User: What surface does this nanobody cover on its target, a DUF4157 domain-containing protein from Cyanobacteriota?

Target sequence: MPLVRSLRQAGYTVLFAKPPVQGAYGATNARKKMVWLAPITVELGIARQALIHEAVHAAQGCPKGKLTTIGWSYGLLPVVEREMKGVLYRNYPHAKHDVEREAFMMQGHPKAFELIAAALKQRCR

Starting nanobody: QVQLVETGGGLVQPGGSLRLSCAASGFTFSNYIFGWARQVPGKGLEWVSYINLNDKAFYQDSVKGRFTISRDNAKSTVYLQMNSLKPEDTAVYYCATRNGFLVGSRPVYSWGQGTQVTVSS

Computed backbone of the complex, before any changes:
């Protein structure tokens, strides 16, 4: 899977295992350069979206381990924008929304893998 | 706002059948994963069945072969067909859903109010 290769080339260990946070679908520890993807995501049919979400955080955490925005800007369909805003409001009340928004935004982008790979290559040198 | 309303519960004799319905509103139905859970009296909540975005269904071992989950995107409704019902199937049944297209690091489910199923002579 090309995104996993891009993560590894950027120095990340990618684990297909339960994340350290109970019940999570995925996790990124940018300081330790570790990414988890829970096996249940395959059964649920959400493995691609979960991996994209964590890979964006992996890129955001380069080079120093603190998550900062990549700076992507593109238009979303109004229905997708409303869904994303609802998820951010309900599920991420204490998080930096600009950081989380980028991870959700890429899940529907036709060039998500290319954009994330480029961000990893540029930021994780 | 995600809203789920269950109907179709009731009293049925052992060996009988019921079909539960879960009407969904407030979201794009086809983008969501759905499941059924039940609360057995005096016990905790347990998952019964779920259906993923590709319409693949999964079942708890105790209901496999007797229960069928399905969904109708045109009616924004999820069904649980329950056949060969046993007294141990007596529970409050809850419909649950989550976004299958916008996936975060943690699961977040929305739940219905539940419908009672009682299997008794």
């Amino acid at each position: 899977m090309p995104l996993v290769r891009s993560l590894r080339q950027a120095g990340y260990t990618v684990l297909f295992a339960k994340p350290p946070v109970q019940g999570a679908y995925g996790a990124t520890n940018a300081r330790k350069k570790m990414v988890w993807l829970a096996p249940i995501t395959v059964e649920l049919g959400i493995a691609r979206q979960a991996l994209i979400h964590e890979a964006v955080h992996a890129a955001q955490g380069c080079p120093k381990g603190k998550l900062t925005t990549i700076g992507w800007s593109y238009g979303l369909l109004p229905v997708v924008e409303r869904e994303m805003k609802g998820v951010l409001y309900r599920n991420y009340p204490h998080a930096k929304h600009d950081v989380e928004r980028e991870a959700f935004m890429m899940q529907g982008h036709p060039k998500a893998f290319e954009l994330i790979a480029a961000a990893l290559k540029q930021r994780c040198r | 706002q995600v809203q789920l309303v269950e109907t179709g519960g009731g009293l049925v004799q052992p060996g009988g059948s019921l079909r539960l319905s879960c009407a969904a509103s407030g979201f794009t139905f086809s983008n969501y994963i759905f499941g059924w859970a039940r609360q057995v009296p005096g016990k905790g909540l347990e998952w019964v069945s779920y259906i993923n975005l590709n319409d693949k269904a999964f079942y708890q071992d105790s209901v496999k072969g007797r229960f069928t989950i399905s969904r109708d995107n045109a009616k924004s409704t999820v069904y649980l067909q329950m056949n060969s019902l046993k007294p141990e199937d007596t529970a409050v049944y809850y419909c649950a859903t989550r976004n299958g297209f916008l996936v975060g690091s943690r699961p977040v489910y929305s739940w219905g109010q539940g419908t009672q199923v009682t299997v008794s002579s």

Advisor: It covers a mostly helical surface, including the target's Glu43 to Glu54, Glu83 to Asn91, Phe104 and Gln107, along with a loop around Tyr25. All structures and binding effects here are computed, not measured. Numbering is sequential along each chain, with no antibody scheme, and every substitution is in the binder.

User: The first trial combines Tyr50→Trp, Leu102→Thr and Tyr109→Leu. What happens?

Advisor: Tyr50, in CDR2, hydrogen-bonds to target Glu43 and rests on Leu44. In CDR3, Leu102 lies against target Glu83, Met84 and Phe104, while Tyr109 grazes Tyr25. The variant is inferior to the start by the score and has no reliable pose. Losing the tyrosine hydroxyl or leucine's nonpolar reach could each matter.

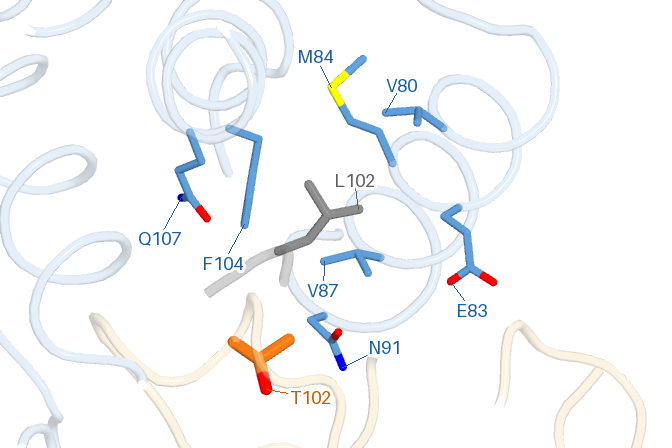
Leu102→Thr near target Met84 and Phe104, overlaid on the earlier pose, with the old side chain gray, the new one orange and target residues blue. Here and below, any dashes link polar atoms that lie close in one sampled model; the text goes by what most predictions agree on, which may be fewer bonds.

User: What about Thr28→Tyr, Val103→Ile and Pro107→Tyr?

Advisor: Thr28, in CDR1, brushes target Val79 and Glu83. In CDR3, Val103 nestles against target Ile46, Gln49 and Ala50, its backbone hydrogen-bonding to His53 and Gln107, and Pro107 meets target Gly23 and Tyr25. By the score this is inferior, with no dependable placement. All three side chains grow, so crowding is possible.

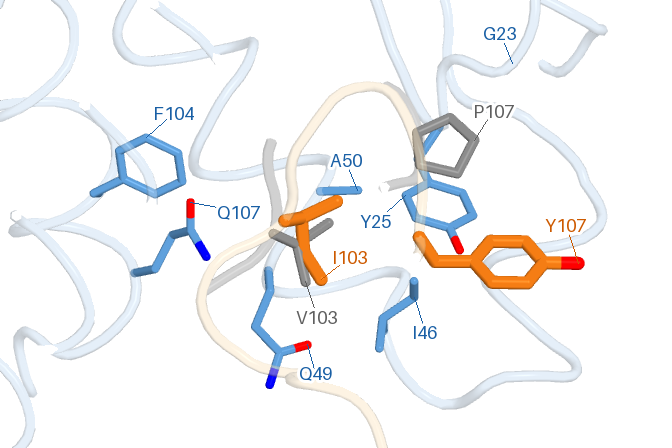
Val103→Ile and Pro107→Tyr, with target Tyr25, Ile46 and Ala50.

User: And Gly100→Trp alone?

Advisor: Gly100, in CDR3, hydrogen-bonds to target Gln49 through its backbone. The change is inferior by the score, and the pose becomes uncertain. Tryptophan may suit this spot poorly, though no contacts are available to show why.

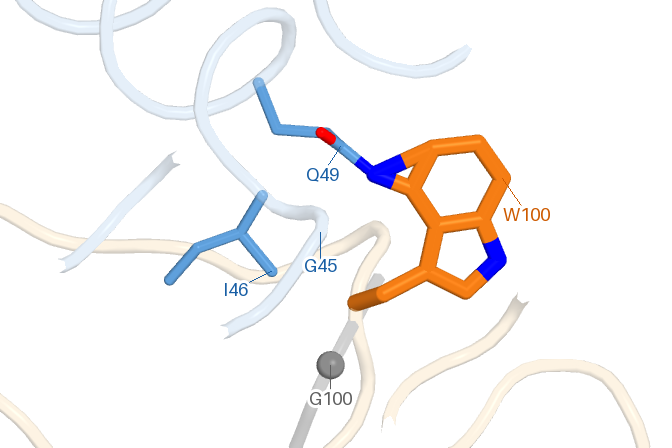
Gly100→Trp beside target Ile46 and Gln49.

User: How do Ser30→Thr, Tyr32→Arg and Arg106→Lys fare?

Advisor: In CDR1, Ser30 has no lasting contact and Tyr32 hydrogen-bonds to target Glu83. Arg106, in CDR3, leans on target Val21. The score is about level, so the start is retained. Arg32 forms a salt bridge with target Glu83, perhaps trading one polar link for another. Thr30 stays free, and Lys106 only skims the target loop.

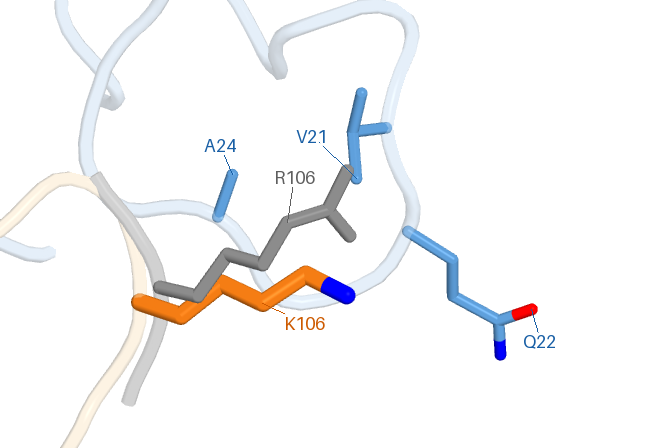
Arg106→Lys near target Val21 and Ala24.

User: What comes of Tyr32→Leu, Leu102→Tyr and Val103→Phe?

Advisor: Tyr32 bonds to target Glu83, while Leu102 and Val103 fit against the target's helices. The combination proves inferior by the score and yields no trustworthy pose. Leucine cannot hydrogen-bond through its side chain, and two rings may overfill the helical site, but these effects cannot be separated.

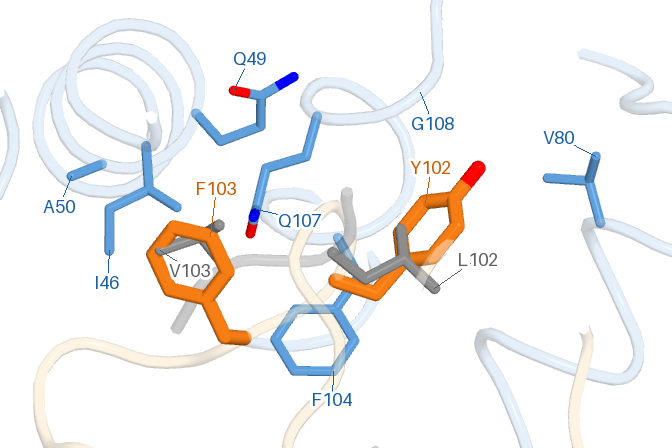
Val103→Phe and Leu102→Tyr among target Ile46, Ala50 and Phe104.

User: Next are Phe58→Tyr, Gly100→Asp and Ser105→Asn.

Advisor: Phe58, in CDR2, rests on target Glu43, and Gly100 bonds to target Gln49. Ser105, in CDR3, pairs backbone to backbone with target Tyr25 and hydrogen-bonds to Glu54. This set is inferior by the score, with its placement unresolved. The added charge or a poorer fit to target Glu54 might be responsible.

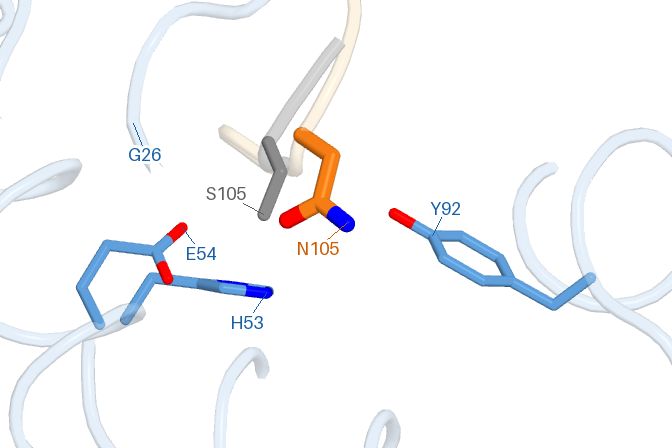
Ser105→Asn near target His53 and Glu54.

User: What does Ser105→Pro do by itself?

Advisor: It replaces the serine linking target Tyr25 and Glu54. The result is inferior by the score, and no convincing pose emerges. Proline lacks both a hydroxyl and a backbone NH, so it probably cannot maintain serine's hydrogen bonds.

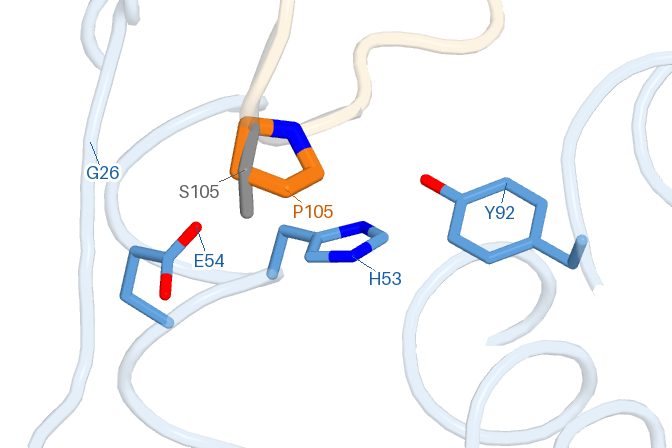
Ser105→Pro with target Gly26 and Glu54.

User: And Pro107→Arg?

Advisor: Pro107 sits against target Gly23 and Tyr25. The score is essentially unchanged, and proline stays. Arg107 lies along target Gly23, Ala24 and Tyr25 and adds a backbone hydrogen bond to Gly23. Greater loop flexibility may offset those extra contacts.

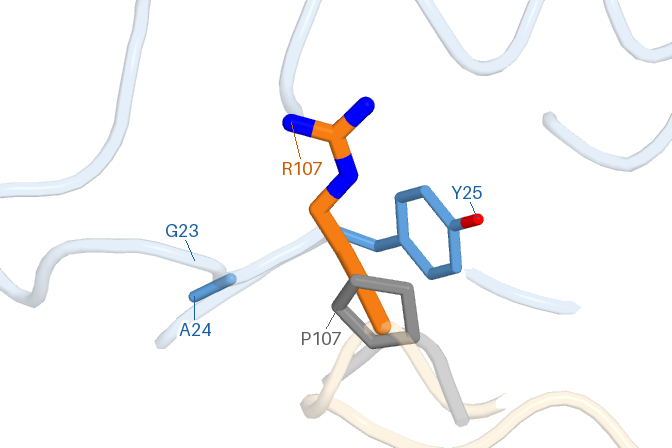
Pro107→Arg alongside target Gly23, Ala24 and Tyr25.

User: What about Phe58→Tyr, Arg98→Phe and Val108→Phe?

Advisor: Phe58 touches target Glu43. In CDR3, Arg98 rests on and hydrogen-bonds to target Tyr25, and Val108 meets target Asn91. This variant is far superior by the score and becomes the best design so far, carrying all three substitutions forward.

Tyr58 still contacts target Glu43, Phe98 lies against target Tyr25 and Ile46, and Phe108 reaches target Tyr92 as well as Asn91. Binder Pro107 loses target Gly23. The new rings plausibly bury more nonpolar surface, although no single substitution can take the credit.

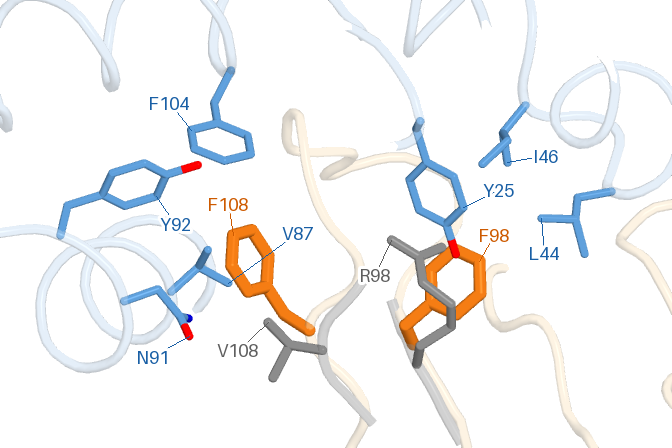
Arg98→Phe and Val108→Phe with target Tyr25, Ile46, Asn91 and Tyr92.

User: On that design, how do Tyr50→Gln, Asn99→Ala and Pro107→Tyr do?

Advisor: Tyr50 engages target Glu43 and Leu44, Asn99 in CDR3 hydrogen-bonds to target Glu83, and Pro107 touches target Tyr25. By the score the trio is far inferior to the best design so far, and it lacks a reliable pose. Disturbing the partners of two target glutamates at once may be costly.

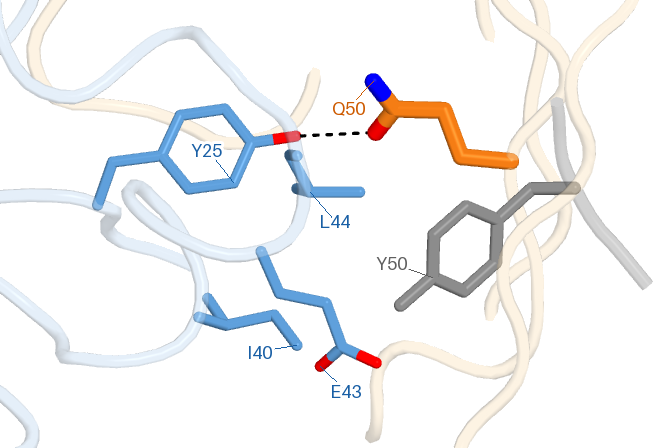
Tyr50→Gln near target Glu43 and Leu44.

User: What happens with Gly100→Tyr?

Advisor: Gly100 offers only its backbone bond to target Gln49. The variant is about even by the score and is not adopted. Tyr100 keeps that bond, adds another to Gln49, and lies against Gln49 and Ile46 of the target. Binder Tyr32 and Phe101 gain contacts too, but binder Ile33 and Asn52 lose target Leu44, and Asn52 its bond to Glu43. A ring can fit here, then, with gains and losses seemingly cancelling.

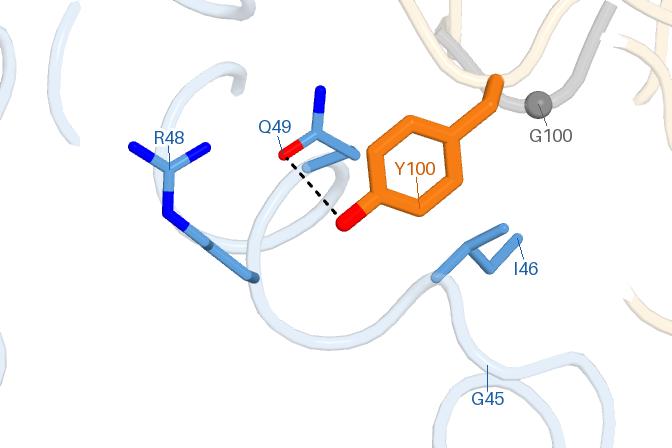
Gly100→Tyr beside target Ile46 and Gln49.

User: And Gly100→Pro, Val103→Leu and Tyr109→Leu?

Advisor: Gly100 bonds to target Gln49, Val103 contacts target Tyr25, Ile46, Gln49 and Ala50, and Tyr109 now hydrogen-bonds to target Tyr25. The outcome is inferior by the score. Pro100 meets target Ile46, and its backbone bonds to Gln107 instead of Gln49. Leu103 also loses target Gln49, and Leu109 has no stable contact. Binder Phe101 gains a bond to target Gln107, but Ile33 loses target Leu44 and Phe98 loses target Tyr25, suggesting that CDR3 settles less favorably.

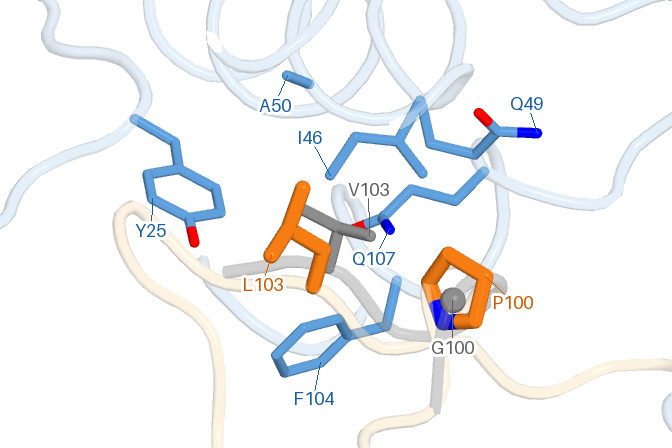
Val103→Leu and Gly100→Pro with target Ile46, Gln49 and Gln107.

User: How about Gly100→Lys?

Advisor: Again the glycine bonded to target Gln49 is replaced. This is inferior by the score. Lys100 rests against target Gln49 without the backbone hydrogen bond, while binder Pro107 regains target Gly23. Since tyrosine keeps the bond and holds level, its loss is a likelier cause than size alone.

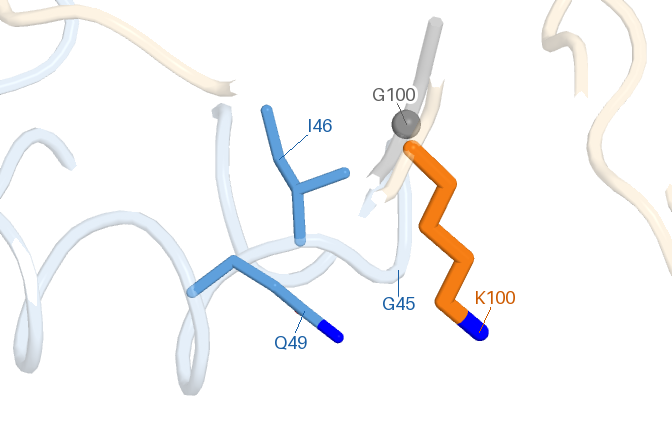
Gly100→Lys near target Ile46 and Gln49.

User: What does Tyr50→Asp do?

Advisor: Tyr50 hydrogen-bonds to target Glu43 and covers both Glu43 and Leu44. The variant is far inferior by the score, with no credible pose. Aspartate removes the ring and hydroxyl and brings negative charge near a glutamate, all of which probably work against it.

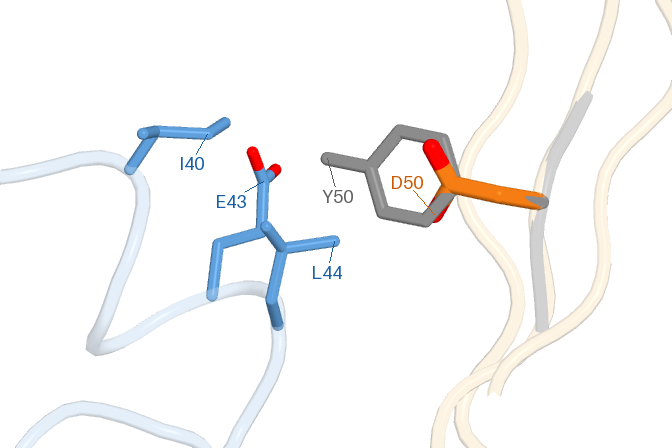
Tyr50→Asp, overlaid on the earlier pose, near target Glu43 and Leu44.

User: Next come Leu53→Ser, Val103→Asn and Arg106→Leu.

Advisor: Leu53, in CDR2, lightly touches target Leu44 to Ile46 and Gln49. Val103 sits against target Ile46 and Ala50, and Arg106 grazes target Ala24, Tyr25 and Asn91. The score puts this set far inferior, and its pose is uncertain. Polar asparagine in valine's largely nonpolar niche is one possible cause.

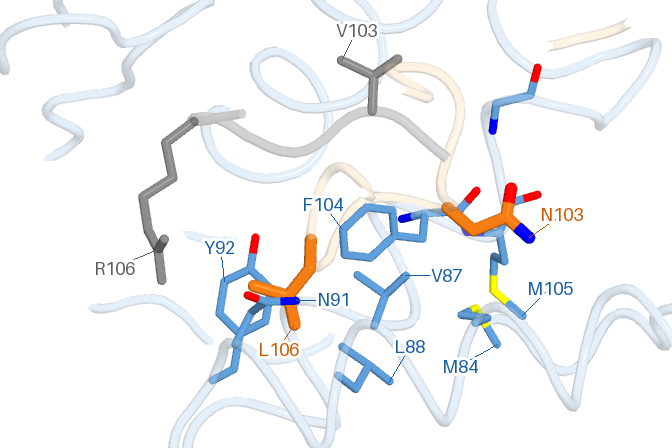
Val103→Asn and Arg106→Leu, overlaid on the earlier pose, with target Met84, Asn91 and Phe104.

User: What of Tyr58→Trp, Val103→Tyr and Pro107→Ile?

Advisor: Tyr58 lies on target Glu43, Val103 occupies its niche by target Ala50, and Pro107 touches target Tyr25. Together the substitutions are far inferior by the score, giving no dependable placement. Tyrosine may be too large for the niche, but the other changes could contribute.

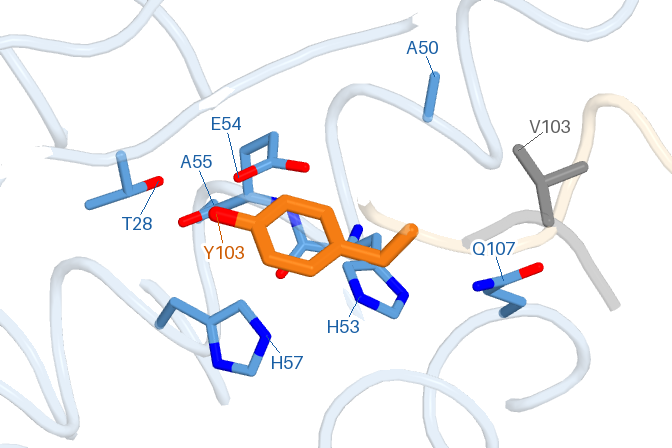
Val103→Tyr, overlaid on the earlier pose, near target Ala50, His53 and Glu54.

User: And Tyr32→Met, Tyr58→Trp and Arg106→Lys?

Advisor: Tyr32 bonds to target Glu83, Tyr58 rests on target Glu43, and Arg106 skims the target loop. By the score this is far inferior, again without a reliable pose. Lys106 appeared earlier in a neutral combination, so suspicion falls more on the lost hydrogen bond or the bulkier tryptophan.

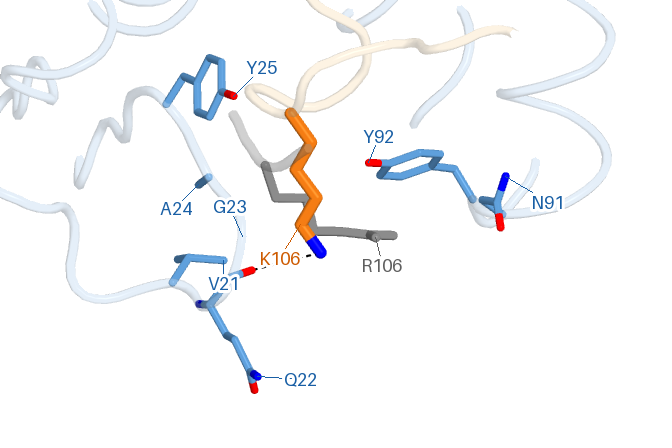
Arg106→Lys near target Ala24, Tyr25 and Asn91.

User: What happens with Asn31→Tyr?

Advisor: Asn31, in CDR1, has no persistent target contact. The substitution is superior by the score and is carried forward. Tyr31 lies against target Glu83, binder Tyr32 now does so too, and Phe101 reaches target Val80, although Asn52 loses its bond to the backbone of target Glu43. The ring probably extends the interface along this helix.

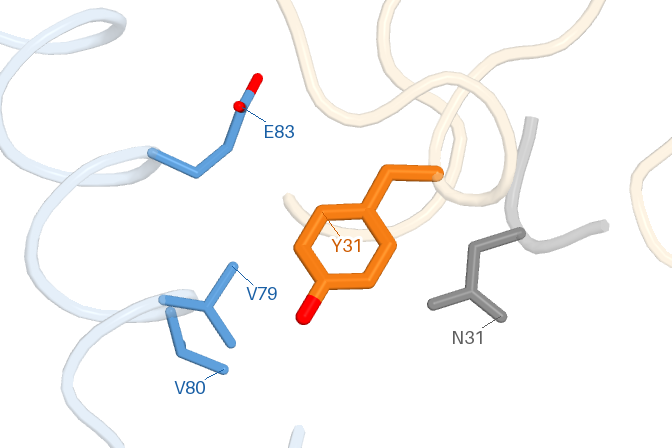
Asn31→Tyr beside target Val79, Val80 and Glu83.

User: Which design is best overall?

Advisor: The one with Asn31→Tyr, Phe58→Tyr, Arg98→Phe and Val108→Phe. It is far superior to the start by the score, and its predicted interface is moderately confident.

Final nanobody: QVQLVETGGGLVQPGGSLRLSCAASGFTFSYYIFGWARQVPGKGLEWVSYINLNDKAYYQDSVKGRFTISRDNAKSTVYLQMNSLKPEDTAVYYCATFNGFLVGSRPFYSWGQGTQVTVSS

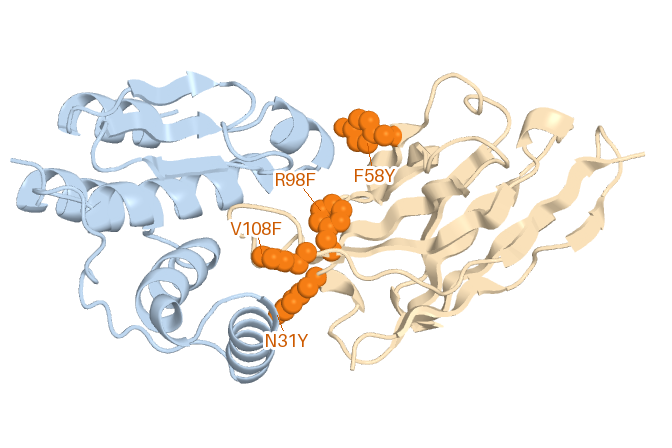
The final complex, with the target pale blue, the binder pale orange and side chains that differ from the start as orange spheres.

User: What does this target want from a binder?

Advisor: The predictions favor a CDR3 with a compact nonpolar center: Leu102 against target Met84 and Phe104, and Val103 against target Ile46 and Ala50. Every replacement of either belongs to an inferior variant, though always alongside other changes. Small Gly100 and Ser105 supply hydrogen bonds to target Gln49, Tyr25 and Glu54.

Around that center, they favor aromatic rings: Phe98 on target Tyr25 and Leu44, Phe108 on target Asn91 and Tyr92, and Tyr58 on target Glu43, supported as a group, plus Tyr31 on target Glu83, supported individually. The target's glutamates also appear to want hydrogen-bond donors, with Tyr50 serving Glu43, and Tyr32 and Asn99 serving Glu83.

On their own, aspartate at binder position 50, proline at 105, and tryptophan or lysine at 100 are disfavored. With less certainty, the predictions also argue against nonpolar side chains at 32, tryptophan at 58, and larger or polar residues at 103.